# Changing a nanobody against a Streptomyces rhodanese domain-containing protein

The target is a rhodanese domain-containing protein from Streptomyces.

Target sequence: MKRALERAARAPVIVHPPCTGGRRVTLYGQDLGRALRRGDVAAYLRRAGFVTAEFAWDDTGLIEWREGGPDVWSTP

Starting nanobody, numbered sequentially: QVQLQESGGGLVQPGGSLRLSCAASGSIGRILLMGWYRQTPGNQRELVATIFDNGRTLYADSLKGRFTISRENAENTVYLQMNSLKPEDTAIYYCKYFTLSSSGKFQQYWGQGTQVTVSS

Co-folded model of the target and the binder:
């Protein structure tokens, strides 16, 4: 297969790199706002109606953490 | 106007099986995920299973292995196969669709619920 038929689709949730003012959170490409801690991500998802009561923070099929895992919230 | 219709509930003996289905009608937008929740009196709805538009599934830990969620994309229908049923599975089961409208708004839709009773 020459052209990748495509790798697994992008994770529904993307937590973008830490920046001044927090990490931007997108859900299916829609901007939910900026998070200062992991709990803010959960709150954004819950507000949007994307309820996963036992959300696995390390499940890369559901959440992609760019340039820092779930415990990284400030720039170096 | 979006409507969800559950079916397949009922009374079953312990160890038995049921297959729930939920069909969506109306202008539902882009379906991002579909899922099943259940509720017993006096308690909050709890997640049973979710299937995402990319095919990934998520199950409540206590139910993994006995229940299987699946979907039929062409008919906007989600299913829950429930095997090895136990009395503690007795609940009202609700389907949920989570969608994105053409205007970029997230929407969630809930069915009216179907009773599952597991009893001798």
């Amino acid at each position: 297969m020459k052209r990748a038929l495509e790798r697994a689709a992008r994770a529904p949730v993307i937590v973008h790199p830490p920046c001044t003012g927090g990490r931007r959170v997108t859900l299916y490409g829609q901007d939910l706002g900026r998070a200062l801690r992991r709990g803010d991500v959960a709150a954004y998802l819950r507000r949007a109606g994307f309820v996963t009561a036992e959300f696995a923070w390390d499940d890369t099929g559901l959440i992609e953490w760019r340039e820092g895992g779930p415990d990284v919230w400030s720039t170096p | 106007q979006v409507q969800l219709q559950e079916s397949g509930g009922g009374l079953v003996q312990p160890g038995g099986s049921l297959r729930l289905s939920c069909a969506a009608s109306g202008s539902i937008g882009r379906i991002l995920l579909m899922g099943w929740y259940r509720q017993t009196p006096g308690n909050q709805r709890e997640l049973v299973a979710t299937i995402f538009d990319n095919g990934r599934t998520l199950y409540a830990d206590s139910l993994k292995g006995r229940f299987t969620i699946s979907r039929e994309n062409a008919e906007n229908t989600v299913y829950l196969q429930m095997n090895s049923l136990k009395p503690e599975d007795t609940a009202i089961y609700y389907c949920k669709y989570f969608t994105l409208s053409s205007s970029g708004k997230f929407q969630q839709y809930w069915g009216q619920g179907t009773q599952v009773t597991v009893s001798s």

All structures and outcomes here are computed predictions about the interface, not measurements.

## Round 1: Phe106Val

Q: Binder Phe106, in CDR3, rests against target Leu27, Gln30 and Ala48. What happens when it becomes valine?

A: The predicted loss is large, so the starting design remains the parent, the design on which the next change is made. The variant cannot be placed reliably on the target. Valine is probably too short to cover the same surface as the ring.

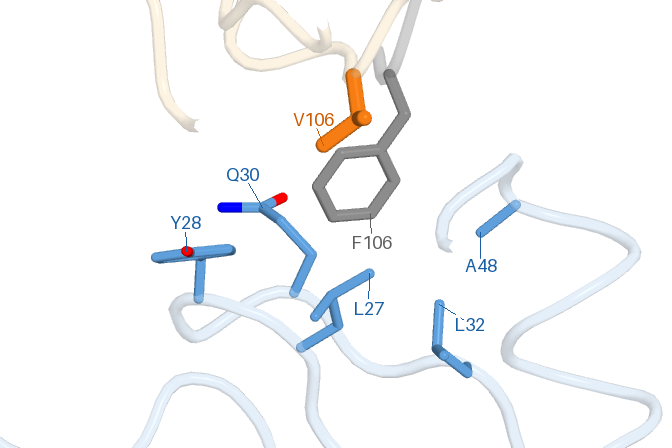
Phe106Val overlaid on the parent's pose near target Leu27, Gln30 and Ala48, with the old side chain gray, the new one orange and target residues blue. In every panel, a dashed line is a polar contact in that particular model; the text counts only contacts that most of the models share.

## Round 2: Arg56Asn

Q: In CDR2, binder Arg56 forms a salt bridge with target Asp59 and touches Gly61 and Leu62. How does asparagine compare?

A: Predicted affinity is lower, and the parent stays. Asn56 makes only a hydrogen bond to the target's Gly61 backbone. The binder shifts and finds contacts with target Val51 and Glu54, but these apparently do not offset the shorter reach.

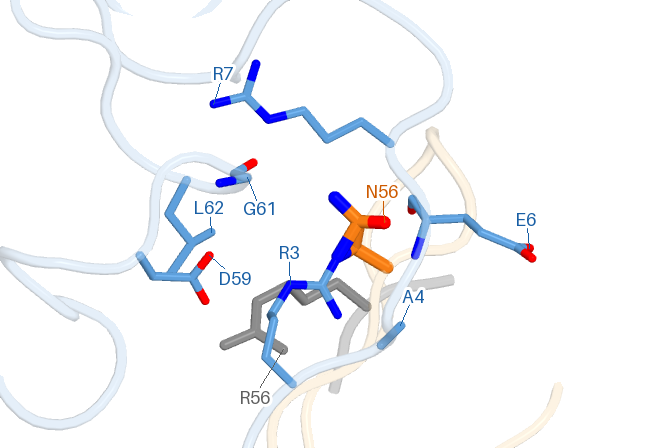
Arg56Asn beside target Asp59, Gly61 and Leu62.

## Round 3: Leu33Phe

Q: Binder Leu33, in CDR1, lies against target Phe50. What does phenylalanine do here?

A: It brings a predicted gain and joins the parent. Phe33 still meets target Phe50, while binder Phe98 leaves that residue and binder Phe106 picks up target Tyr28. A broad ring may fit this aromatic patch better than leucine.

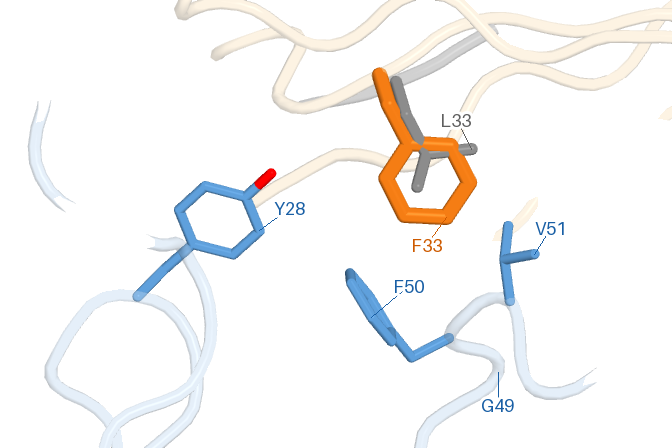
Leu33Phe with target Tyr28, Gly49, Phe50 and Val51.

## Round 4: Arg56Tyr

Q: What if binder Arg56, which pairs with target Asp59 and lies along Gly61 and Leu62, becomes tyrosine?

A: Predicted affinity is essentially unchanged, and the parent keeps arginine. Tyr56 touches the same target residues and hydrogen-bonds to Asp59. Taken with asparagine's result, this suggests that reach and a polar tip matter more than charge.

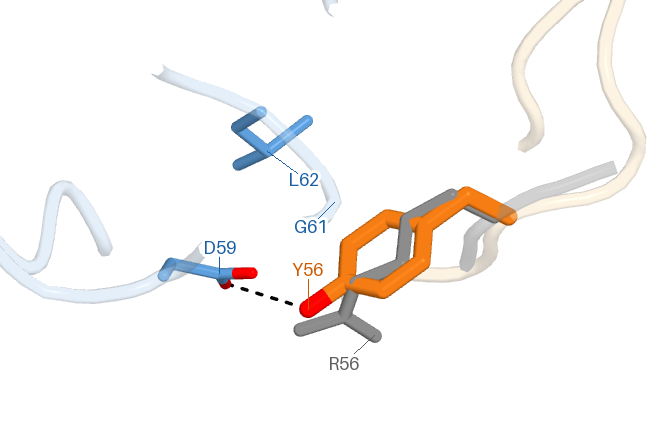
Arg56Tyr next to target Asp59, Gly61 and Leu62.

## Round 5: Phe33Gln, Arg56Leu and Phe106Ile

Q: Binder Phe33 meets target Phe50; Arg56 meets Asp59, Gly61 and Leu62; and Phe106 meets Leu27, Tyr28 and Gln30. How do glutamine, leucine and isoleucine fare in their respective places?

A: The variant is inferior by the score and is dropped. Most of those contacts survive, and Gln33 adds a hydrogen bond to target Tyr28, but the Asp59 salt bridge goes and binder Leu100 leaves target Gln30. Either the missing rings or the missing polar tip could be responsible.

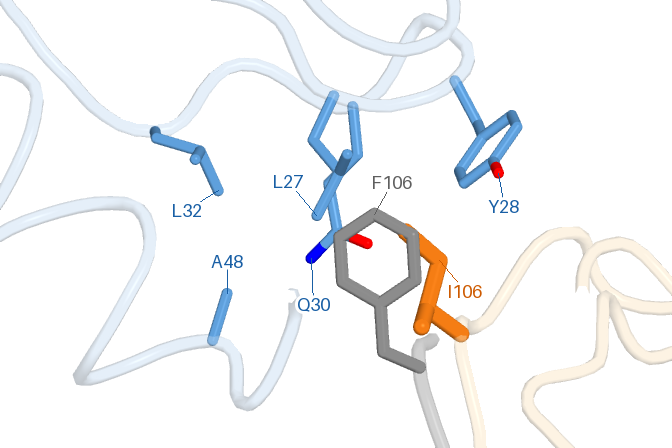
Phe106Ile among target Leu27, Tyr28 and Gln30.

## Round 6: Leu32Ile, Phe52Ser and Tyr59Phe

Q: Binder Leu32, in CDR1, touches target Tyr28. In CDR2, Phe52 contacts target Phe50, Val51 and Leu62, while Tyr59 grazes target Glu54. What follows from changing them to isoleucine, serine and phenylalanine?

A: A large predicted loss follows, and the parent stands. No dependable binding arrangement emerges. Serine would give up much hydrophobic contact, but this round cannot separate the three changes.

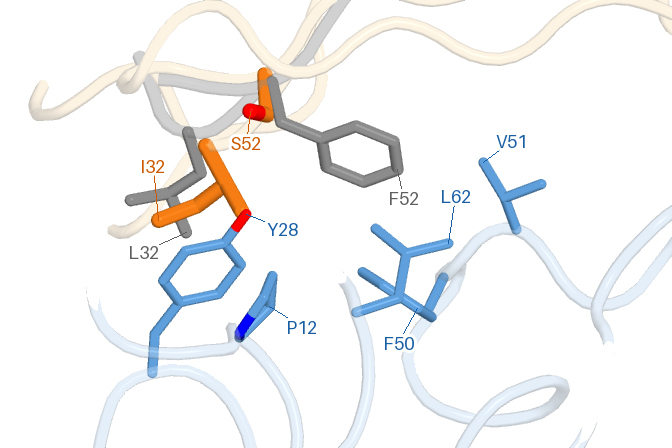
Phe52Ser and Leu32Ile overlaid on the parent's pose near target Tyr28, Phe50, Val51 and Leu62.

## Round 7: Phe52Val, Phe106His and Gln108Asn

Q: Binder Phe52 touches target Phe50, Val51 and Leu62; Phe106 covers Leu27, Tyr28 and Gln30; and Gln108, in CDR3, meets Gly49. What do valine, histidine and asparagine do there?

A: They lower predicted affinity and are not kept. In a shifted pose, Val52 retains only target Phe50, and Asn108 has no consistent partner. His106 hydrogen-bonds to the target's Tyr28 backbone but leaves Leu27. Reduced hydrophobic coverage is a plausible shared cause.

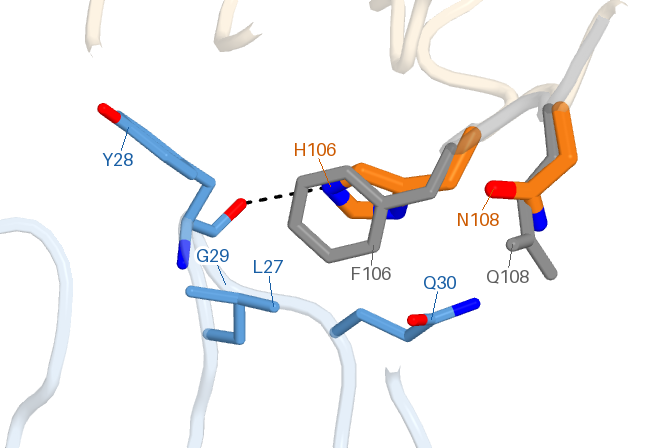
Phe106His and Gln108Asn near target Leu27 through Gln30, with the parent overlaid on the new pose.

## Round 8: Lys96Asn, Phe106Gln and Gln108His

Q: In the binder's CDR3, Lys96 hydrogen-bonds to the target's Gly49 backbone, Phe106 covers Leu27, Tyr28 and Gln30, and Gln108 touches Gly49. How do asparagine, glutamine and histidine compare?

A: They are far inferior by the score, so the parent stays. Gln106 and His108 hydrogen-bond to the target backbone at Leu27 and Gly49, but Asn96 finds no lasting contact. Binder Phe98 also leaves target Ala48 and Gly49. The new bonds seem a poor exchange for the lost contacts.

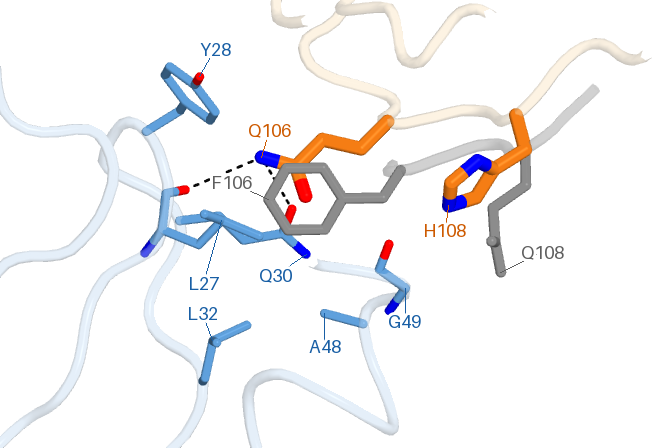
Phe106Gln and Gln108His with target Leu27, Gln30, Ala48 and Gly49.

## Round 9: Leu32Trp

Q: Binder Leu32 sits against target Tyr28. What is the effect of tryptophan?

A: Predicted affinity is much lower, and leucine stays. The variant has no trustworthy placement, perhaps because the rigid double ring is too bulky for this site.

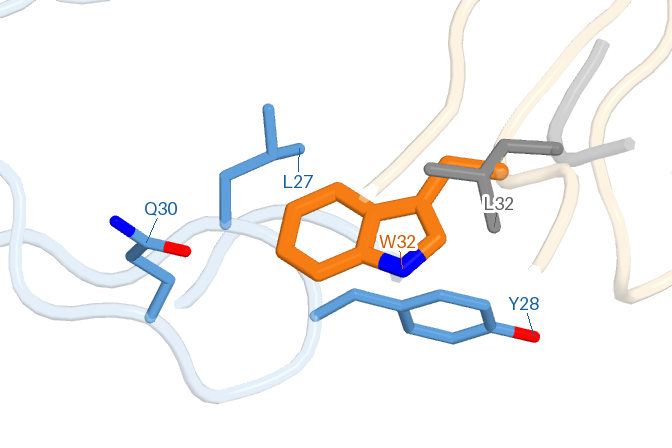
Leu32Trp near target Leu27, Tyr28 and Gln30.

## Round 10: Thr50Trp

Q: Binder Thr50, in CDR2, only brushes target Val51. What does tryptophan do in this position?

A: The result is a predicted loss, and the change is dropped. Trp50 reaches target Phe50 and Val51, while binder Gln108 loses target Gly49. The added bulk may disturb the fit elsewhere.

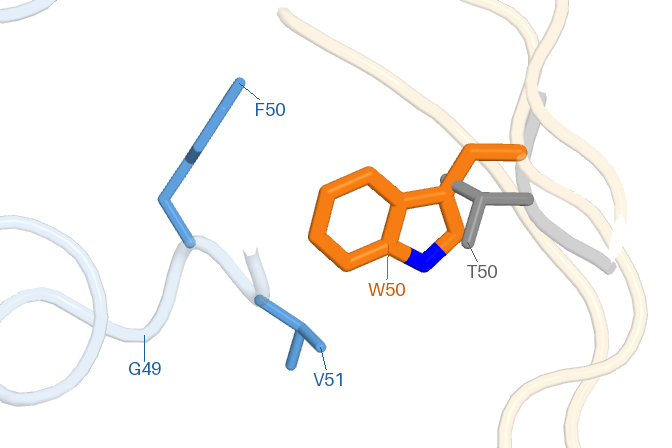
Thr50Trp beside target Gly49, Phe50 and Val51.

## Round 11: Leu32Ile

Q: Binder Leu32, in contact with target Tyr28, now becomes its isomer isoleucine with no other change. How does the design respond?

A: It suffers a large predicted loss, and the parent is retained. With no reliable pose, contacts cannot explain why, though branching next to the backbone may distort CDR1. This change alone could account for the outcome of round 6.

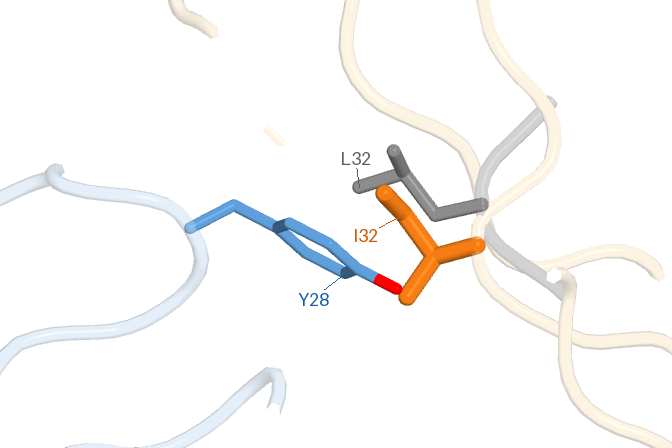
Leu32Ile beside target Tyr28.

## Round 12: Leu32Arg, Arg56Tyr and Leu58Lys

Q: Binder Leu32 touches target Tyr28; Arg56 meets Asp59, Gly61 and Leu62; and Leu58, in CDR2, touches Val51. What comes of arginine, tyrosine and lysine in their places?

A: Predicted affinity is higher, and all three enter the parent. Arg32 stays against target Tyr28 and hydrogen-bonds to it through its own backbone. Tyr56 hydrogen-bonds to target Asp59, while Lys58 forms a salt bridge there and touches Glu54. Binder Phe33, Tyr37 and Lys96 also gain contacts with Glu54.

Arg56Tyr alone was neutral, so the gain probably needs at least one of the other changes. Fuller pairing with the target's acidic residues is a likely reason.

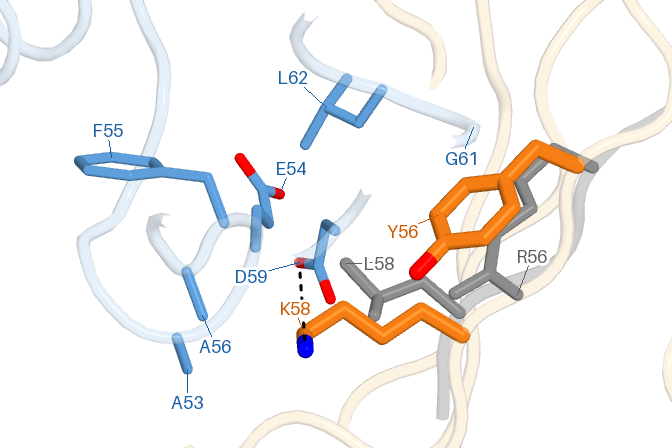
Arg56Tyr and Leu58Lys with target Glu54, Asp59, Gly61 and Leu62.

## Round 13: Asp53Val, Gly104Thr and Phe106Ser

Q: Binder Asp53, in CDR2, skims target Tyr28; Gly104, in CDR3, skims Gln30; and Phe106 rests on Leu27, Gln30 and Ala48. What happens with valine, threonine and serine?

A: The variant is far inferior by the score and is discarded. Its position on the target is uncertain. Shrinking Phe106 is a reasonable suspect, given round 1, but the other changes may contribute.

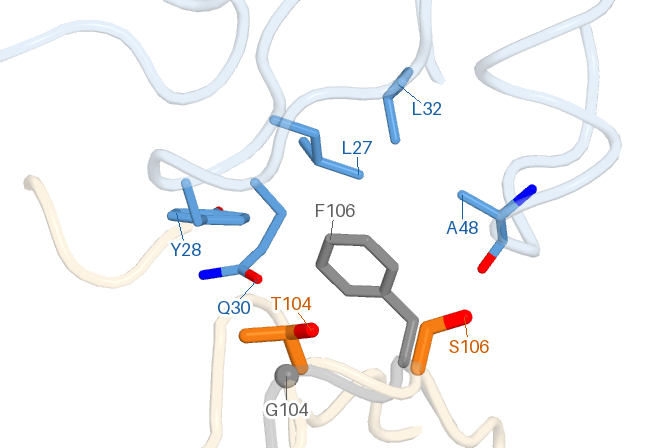
Phe106Ser and Gly104Thr overlaid on the parent's pose near target Leu27, Gln30 and Ala48.

## Round 14: Phe52Tyr

Q: Binder Phe52 now contacts target Phe50 and Leu62. What does adding a hydroxyl to make tyrosine do?

A: The variant is superior by the score and becomes the parent. Tyr52 lies against target Pro12 and Leu62. Binder Lys58 gains a hydrogen bond to the target backbone at Glu54, while binder Asn54 loses one at Gly61. The hydroxyl has no evident bonding partner, so the benefit may come from CDR2 settling differently.

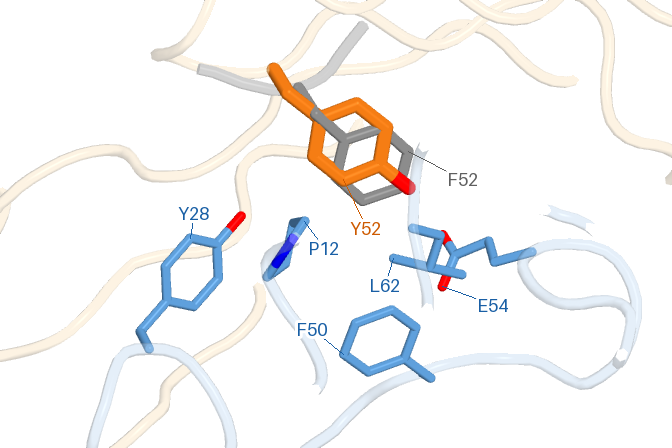
Phe52Tyr among target Pro12, Phe50 and Leu62.

## Round 15: Arg32Leu, Tyr52Leu and Asn54Leu

Q: Binder Arg32 touches target Tyr28, Tyr52 touches Pro12 and Leu62, and Asn54, in CDR2, hydrogen-bonds to the target's Arg10 backbone. What if all three become leucine?

A: Predicted affinity is far lower, and the parent stands. Binder Leu32 still engages target Tyr28, but Leu52 keeps only Pro12 and Leu54 has no stable partner. Binder Lys58 also loses its bond to the target backbone. The CDR2 changes look the likelier cause, although neither is tested alone.

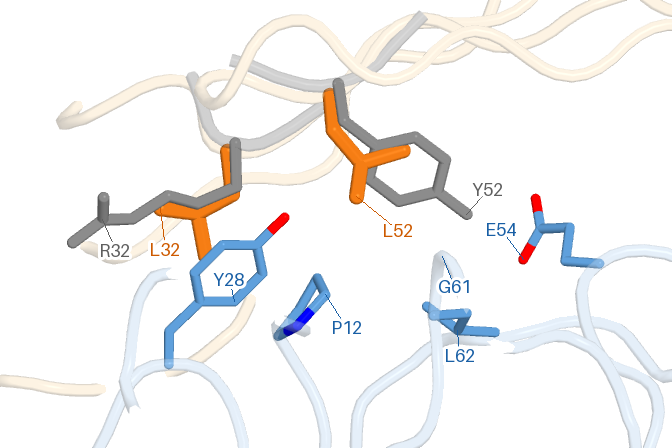
Tyr52Leu and Arg32Leu near target Pro12, Tyr28 and Leu62.

## Round 16: Arg32Met, Asp53Ser and Tyr56Arg

Q: Binder Arg32 lies against target Tyr28, Asp53 grazes it, and Tyr56 engages target Asp59, Gly61 and Leu62. How do methionine, serine and arginine fare?

A: They cause a large predicted loss and are not kept. Met32 still touches target Tyr28, Ser53 has no consistent contact, and Arg56 forms its salt bridge with target Asp59. Binder Phe33 and Tyr37 lose packing against target Glu54, as does Leu47 against Ala53. The fit may loosen there, but the contacts do not fully explain the size of the loss.

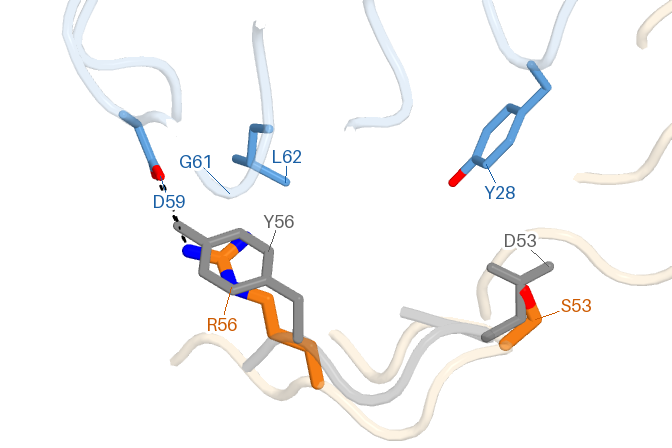
Tyr56Arg and Asp53Ser with target Tyr28, Asp59, Gly61 and Leu62.

## The resulting design and what the target wants

The best design comes from round 14. It carries Leu32Arg, Leu33Phe, Phe52Tyr, Arg56Tyr and Leu58Lys, with a confidently modelled interface and a large predicted gain over the start.

Final sequence: QVQLQESGGGLVQPGGSLRLSCAASGSIGRIRFMGWYRQTPGNQRELVATIYDNGYTKYADSLKGRFTISRENAENTVYLQMNSLKPEDTAIYYCKYFTLSSSGKFQQYWGQGTQVTVSS

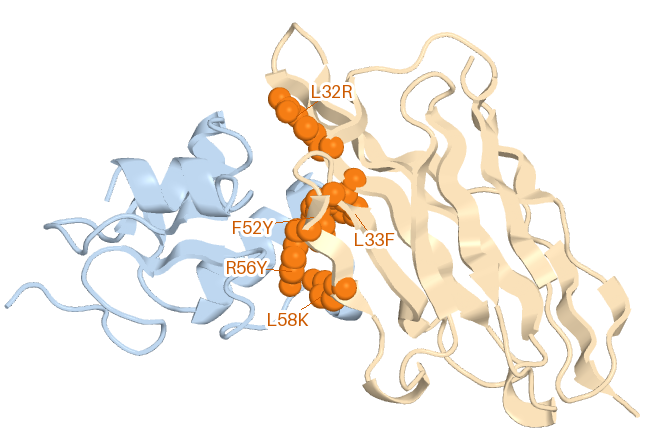
The whole final complex, with the target pale blue, the binder pale orange and side chains that differ from the start as orange spheres.

The predictions favor aromatic binder residues on the target's hydrophobic patches: Phe33 on Phe50, Tyr52 on Pro12 and Leu62, and Phe98 and Phe106 around Leu27 and Ala48. Every variant lacking Phe106 fares worse, although only valine is tested alone and Phe98 is never changed.

Around the target's acidic Glu54 and Asp59, they favor positive charges and hydrogen-bond donors, supplied by binder Lys58, Lys96 and framework Tyr37. Binder position 56 appears to need a long side chain with a polar tip, such as tyrosine or arginine. Position 32, against target Tyr28, accepts leucine or arginine.

The predictions argue against isoleucine or tryptophan at binder position 32, tryptophan at 50, asparagine at 56, and combinations that trade the interface's aromatic rings for smaller side chains, even when new hydrogen bonds appear.